# Fitting a minibinder to a strand of KdsC

Let's begin with a phenylalanine. It sits on a strand of our target, offering a flat, oily ring on a surface that also carries serines, a histidine and charged side chains. The target is KdsC, a 3-deoxy-D-manno-octulosonate 8-phosphate phosphatase from Planctomycetota.

Here is the target sequence: MDFSNIKMLVMDVDGVLTEGTVVIHEDGSESKFFSLVDGHGIKMWQRAGFRTALISGRASNATTVRAEQLGIEHVQQGCKKKLPAFEKLLDDMDMNADEVVYMGDDLLDLPLVRRAAFGVAVANAVNELKEHADYVTDKPGGRGAVREVIELVLKSTGHWDELMQRYLV

And here is our starting minibinder, 82 residues long: SNEDDENSVELIQQMGIRELPNGDVLIWFFFIETIRGKEYRAIEELLIHVPEGFTEEDNEEVEETYERELEKFLKMVEEAEQ

A model of the two together, with the target as the first chain:
């Protein structure tokens, strides 16, 4: 696999950054549960000079907080259809689909998985998405799937060894 | 493989996030380590009061708490396994 043209990771939220569970409380607030190792991976991705974005069908304040924590550059939530949101994101960021890794878990993600340079289905994805993906993760969403993909790309592009130098002092 | 499960060490690190109706942010850190079928757990809660929204200083507090509590958890597991 050749990642030399990759510049950006675009991710679904529910089922990719999370296990797909949303807790809805009596007061109307929501809880979401995110992988901390994914978060560290995202920070490494950004230190290597790569960009990040989220596209979510569901709007959630928990996602907004997480995106702010991680410094995610572009966040689109509440998308009824993800393809128009993806096209707008590409225009806004002056990017092409052939520069993007996309990660998803369900049929709403299928047009994006097919359009991205590297379309990824997480381990917990529906079978139809996995059948059209370039890569299926070993780890499930919310349990290291994003970290797995980040490491794959950073190792292949030579950034992993460079990033590790700061820890080997 | 199933053999890996019997002898594997797995560390789960998750953060729960809930924005309360008054705008405050409730954070949970969940650490779970399984060593040869024995499970060690820690849960730490952090309430962040954010009257004007979540800030970089709040994020620094979250990161500092995460690092401190993870270090504490790993030392506890290491001592228990000696």
């Amino acid at each position: 696999m050749d990642f030399s043209n990759i510049k950006m990771l675009v991710m679904d939220v529910d089922g990719v950054l999370t296990e797909g569970t949303v807790v809805i409380h009596e007061d109307g607030s929501e809880s979401k549960f995110f992988s901390l190792v994914d978060g560290h991976g995202i920070k490494m991705w950004q230190r290597a000079g790569f960009r990040t974005a989220l596209i979510s069908g569901r709007a959630s304040n928990a996602t907004t907080v997480r995106a702010e924590q991680l410094g995610i550059e572009h966040v689109q939530q509440g998308c009824k259809k993800k393809l128009p949101a993806f096209e707008k994101l590409l225009d806004d960021m002056d990017m092409n689909a052939d520069e993007v890794v996309y990660m998803g878990d369900d049929l709403l993600d299928l047009p994006l998985v097919r359009r991205a340079a590297f379309g990824v289905a997480v381990a917990n994805a529906v079978n139809e998405l996995k059948e059209h993906a370039d890569y299926v993760t070993d780890k499930p969403g919310g349990r290291g799937a994003v970290r797995e993909v980040i490491e794959l790309v950073l190792k292949s592009t030579g950034h992993w060894d460079e990033l590790m130098q700061r820890y080997l002092v | 493989s199933n053999e890996d499960d019997e002898n594997s060490v797995e560390l789960i690190q998750q953060m729960g996030i809930r924005e309360l109706p008054n705008g405050d942010v409730l954070i949970w850190f969940f650490f779970i380590e399984t060593i040869r079928g024995k499970e060690y757990r820690a849960i730490e809660e952090l309430l962040i009061h954010v009257p004007e929204g979540f800030t970089e200083e709040d994020n620094e507090e979250v990161e500092e708490t995460y690092e401190r509590e993870l270090e504490k958890f790993l030392k506890m597991v290491e001592e228990a396994e000696q």

Every structure here is computed, and every verdict on binding is predicted from a modeled interface, not measured.

That phenylalanine is the target's F33. The binder's first strand runs alongside it, with binder residues Q13, M15 and I17 forming backbone hydrogen bonds to the target's L36, F34 and K32. The binder also reaches a target helix bearing N61, A62, V65, R66 and Q69. We take one replacement at a time and compare each design with the baseline, meaning the best design so far.

## 1. V25Y

Given V25Y, the binder is predicted to bind the target about as before. Position 25 lies on the binder's second strand, where valine rests against the target's V65. Tyrosine keeps that contact, and elsewhere the binder's Y66 picks up the target's H40. Neither the larger ring nor the added contact brings a clear benefit, so we keep valine.

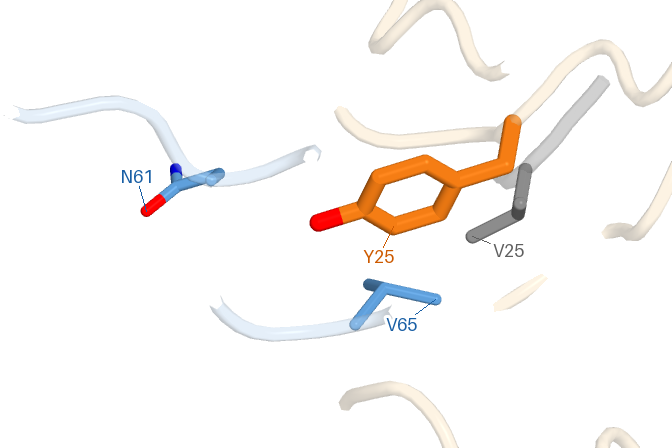
V25Y beside the target's N61 and V65, with the old side chain gray, the new one orange and target residues blue. Each close-up shows one of several predicted models, with close polar atoms joined by dashes; the text goes by what most predictions agree on, which may be fewer bonds.

## 2. V25L

With V25L, the binder is expected to bind more tightly. Leucine meets the same target residue, V65, while the binder's Q14 loses its hydrogen bond to the backbone of the target's G142. The likely explanation is fit: leucine reaches a little farther than valine, and may settle against V65 better than a flat tyrosine ring does. This design becomes the baseline.

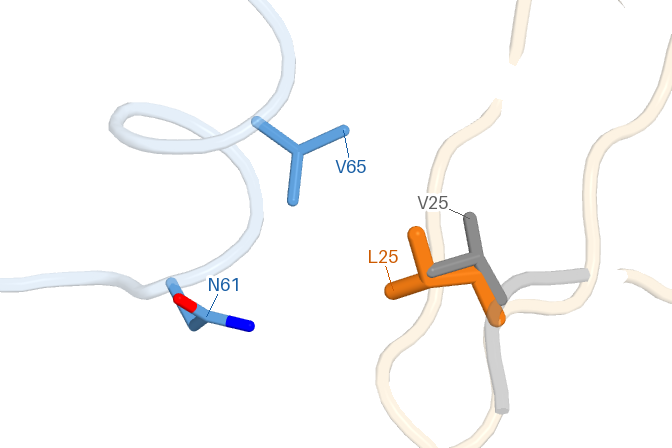
V25L with the target's N61 and V65.

## 3. E19D

In our computational screen, E19D is predicted to leave binding essentially unchanged. The binder's E19, on the first strand, lies against the target's N61 and hydrogen-bonds to it. Aspartate, one carbon shorter, does both too, although the binder's R18 slips away from the target's S31. Either acid seems able to serve N61, and we stay with glutamate.

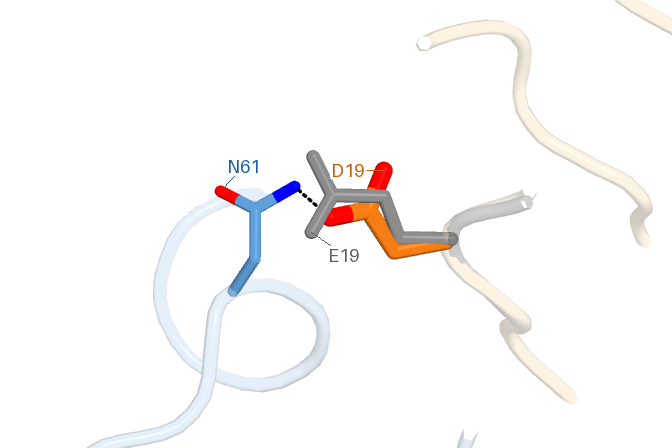
The binder's E19D replacement next to the target's N61.

## 4. I17Y

Once I17Y is present, the binder's hold is predicted to loosen sharply. In the baseline, this first-strand isoleucine pairs its backbone with the target's K32 and tucks its side chain among F34, A62, V65 and R66, between the target's strand and helix. The tyrosine design yields no reliable bound arrangement, so we have no new contacts to read. Plausibly the ring is too big for the space. Isoleucine stays.

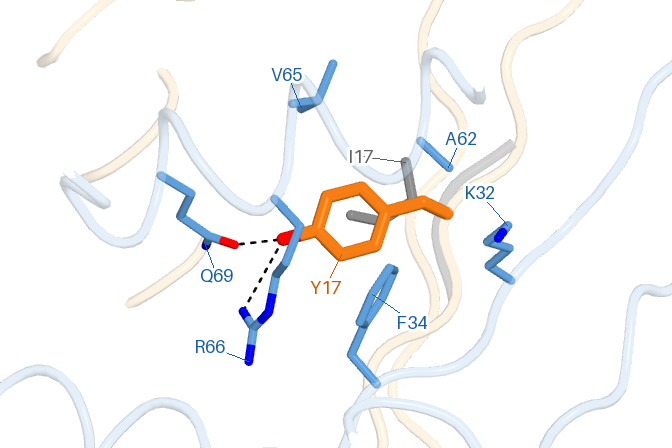
I17Y among the target's K32, F34, A62, V65, R66 and Q69.

## 5. I17E

All told, the I17E variant is predicted to bind more weakly. On the target, glutamate keeps the backbone bond to K32 and the contact with F34, and adds a hydrogen bond to Q69. But it gives up A62, V65 and R66, and the binder's M15 loses touch with Q69.

The binder's Q14 does regain its bond to the target's G142. Still, the new hydrogen bonds apparently cannot repay the lost packing and the cost of putting a charge in a largely nonpolar niche. We keep the baseline.

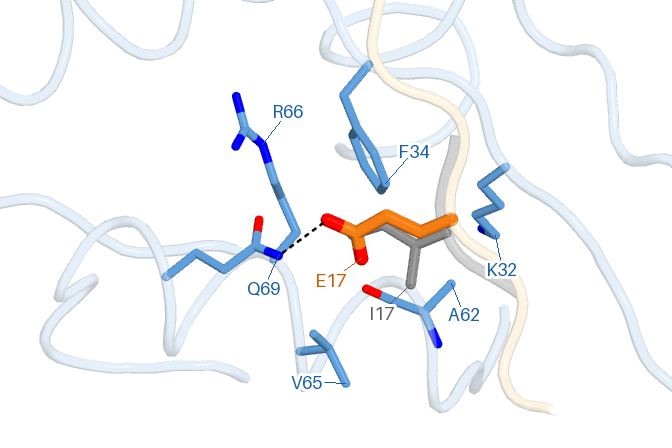
I17E with the target's K32, F34, A62, V65, R66 and Q69.

## 6. L25H

Following L25H, we expect the target to be bound less well than by the baseline. Histidine still touches the target's V65, and the binder's Q14 gains contact with the target's F34 and a bond to the G142 backbone. A valine side chain offers a polar ring no hydrogen-bonding partner, which may be why leucine suits this spot better. We carry L25 forward.

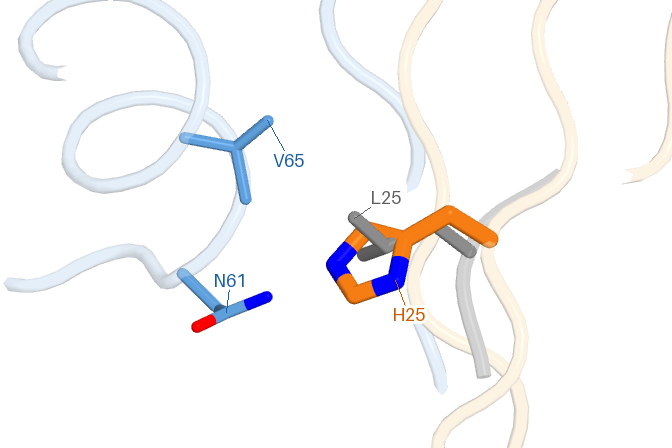
L25H near the target's N61 and V65.

## 7. G16I

Carrying G16I, the binder is predicted to bind less readily. Glycine, on the first strand, only grazes the target's K32 and F33. Isoleucine makes real contact with F33, and the binder's Q14 gains a hydrogen bond to the target's E19. Notice, though, that the binder's W28 loses its own contact with F33. The added side chain may simply be crowding out a neighbor, and we keep glycine.

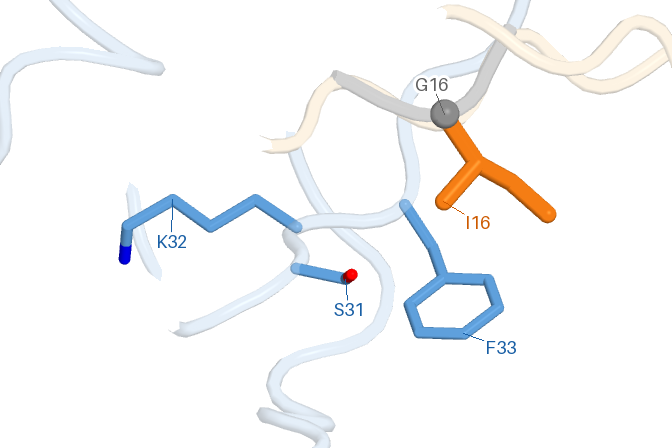
G16I alongside the target's S31, K32 and F33.

## 8. R18V

With R18V, the binder is expected to bind far less tightly. Consider what this first-strand arginine does on the target: it lies along H25 and S31, forms a salt bridge with D27 and hydrogen-bonds to S29. With valine, no trustworthy complex emerges. A short, uncharged side chain presumably cannot replace either the reach or the polar bonds. Arginine remains.

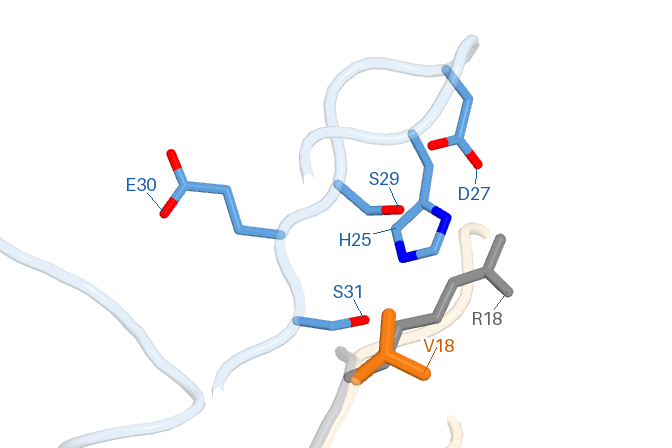
R18V with the target's H25, D27, S29, E30 and S31.

## 9. R18Y

Our calculations predict that R18Y weakens binding greatly. Again the binder cannot be placed on the target with any certainty. Tyrosine is larger than valine and can form hydrogen bonds, but it has no positive charge for the target's D27. Together, the two replacements suggest that this site depends on arginine's combination of charge and flexible length. The baseline stands.

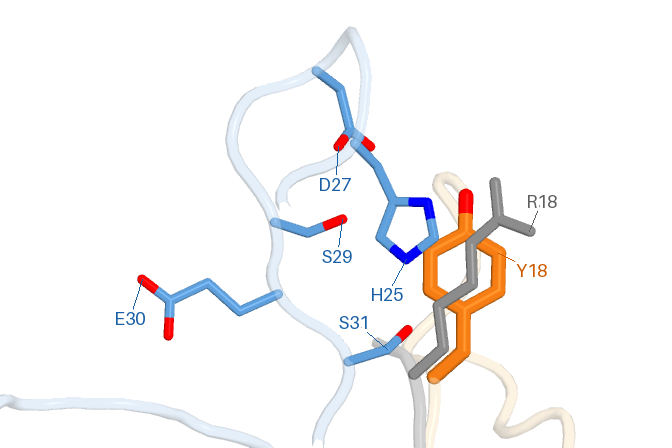
R18Y with the target's H25, D27, S29, E30 and S31.

## 10. W28I

Provided W28I is present, the binder's modeled hold on the target tightens. Here we are on the second strand, facing the target's F33, and both tryptophan and isoleucine touch that ring. Elsewhere, the binder's Q14 gains contact with the target's F34 and a bond to the G142 backbone.

Those same gains accompany L25H, so they are unlikely to be the whole explanation. Isoleucine is compact and well suited to strands, and may fit against F33 more comfortably. This is our new baseline.

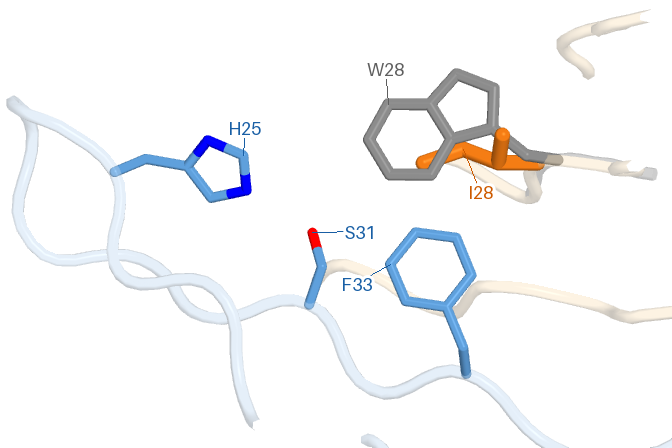
W28I beside the target's H25, S31 and F33.

## 11. F30V

Overall, the F30V variant is computed to bind more strongly. The binder's F30, farther along the second strand, touches the target's F33 in the starting design but has no lasting target contact in the current baseline. Valine restores that contact despite being smaller. As at position 28, a compact, branched side chain seems to suit the ring better than another aromatic does. F30V joins the baseline.

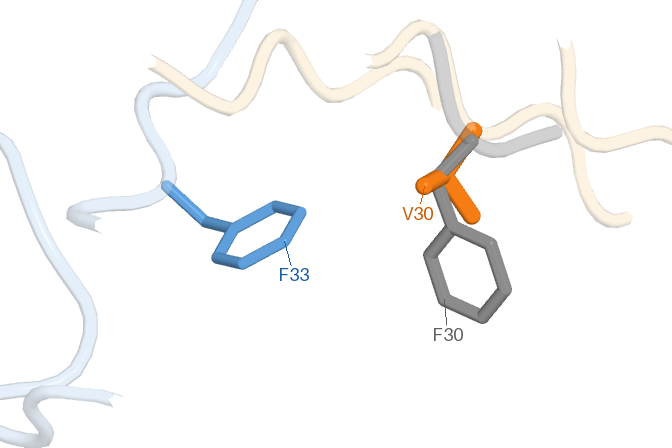
F30V next to the target's F33.

## 12. I48L

After I48L, the target is predicted to be bound about as well as by the baseline. Position 48 is on the binder's third strand, and neither side chain makes sustained contact with the target. Exchanging similar hydrophobic residues here probably changes little that the target can sense. We retain isoleucine.

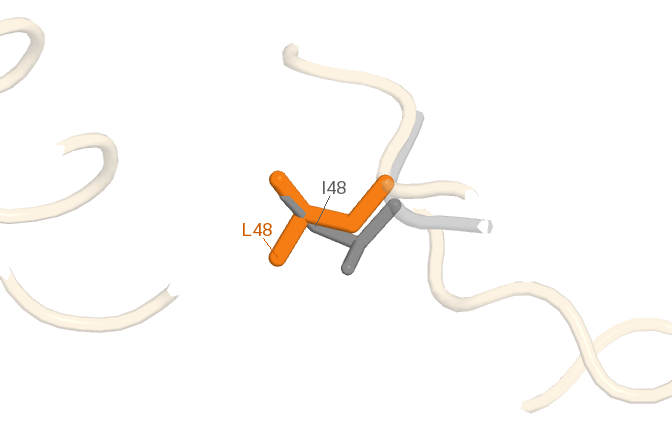
I48L, with no target residue close enough to be drawn.

## 13. F31W

Bearing F31W, the binder is predicted to bind less readily. This second-strand phenylalanine just brushes the target's L36, and tryptophan makes no consistent target contact. So small a change in contacts hardly explains the result. The larger ring might disturb the binder's own packing, but that is conjecture. Phenylalanine stays.

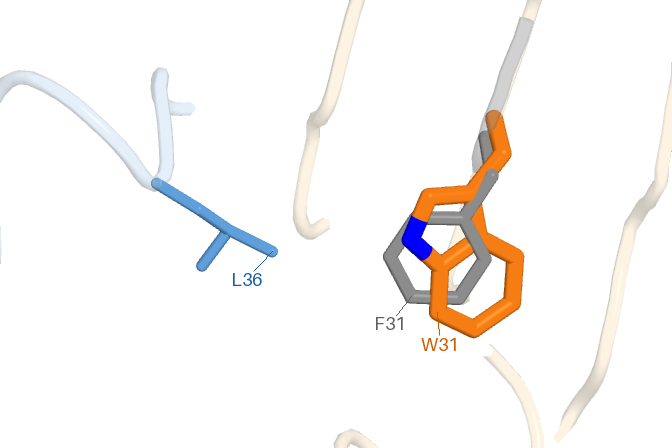
F31W near the target's L36.

## 14. V62T

With V62T, we expect the binder to bind about as tightly. The binder's V62 sits on its first helix, at the fringe of the target's Q69. Threonine has a similar shape and makes the same glancing contact, so its hydroxyl appears to add nothing useful. We keep valine.

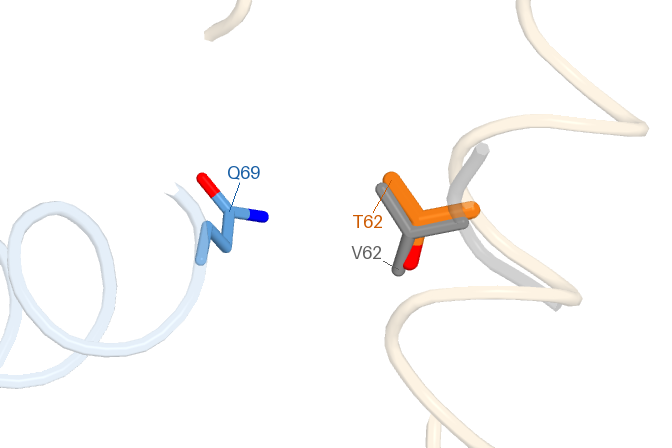
V62T beside the target's Q69.

## 15. E71A

In our screen, E71A is predicted to leave binding much the same. This position is also on the binder's first helix, and neither glutamate nor alanine engages the target in a lasting way. The charge seems dispensable for the interface, and the baseline is unchanged.

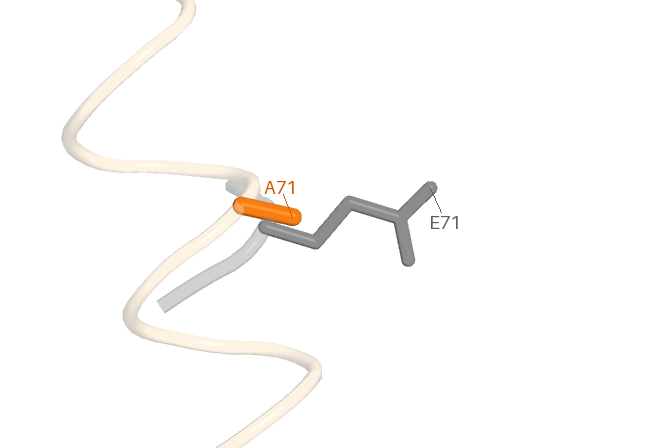
E71A, with no target residue near enough to be shown.

## What this target asks of a binder

The best design overall is design 11, which combines V25L, W28I and F30V. It is predicted to bind far better than the start, and its interface is modeled with confidence.

Here is its sequence: SNEDDENSVELIQQMGIRELPNGDLLIIFVFIETIRGKEYRAIEELLIHVPEGFTEEDNEEVEETYERELEKFLKMVEEAEQ

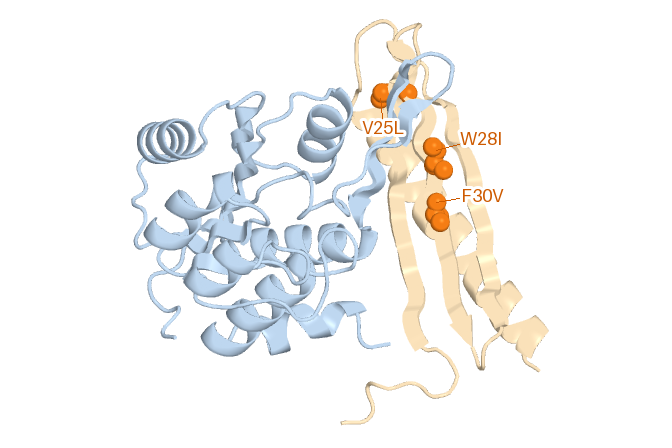
The whole final complex, with the target pale blue, the binder pale orange and the side chains that differ from the start as orange spheres.

So what should you take away? The predictions favor a binder whose first strand pairs with the target's backbone through positions 13, 15 and 17. They favor isoleucine at binder position 17, nestled between the target's F34 and its helix, and arginine at 18, reaching the target's D27 and S29. At binder position 19, either acid serves the target's N61.

On the second strand, they favor aliphatic side chains of modest size: leucine at 25 against the target's V65, and isoleucine at 28 and valine at 30 against its F33. The replacements tried at binder positions 48, 62 and 71 make little predicted difference.

On the binder, the predictions argue against a large ring or a negative charge at 17, giving up arginine at 18, bulk at 16 (tested only beside W28), histidine at 25 and tryptophan at 31. Around the phenylalanine where we began, they prefer compact, branched side chains to large rings.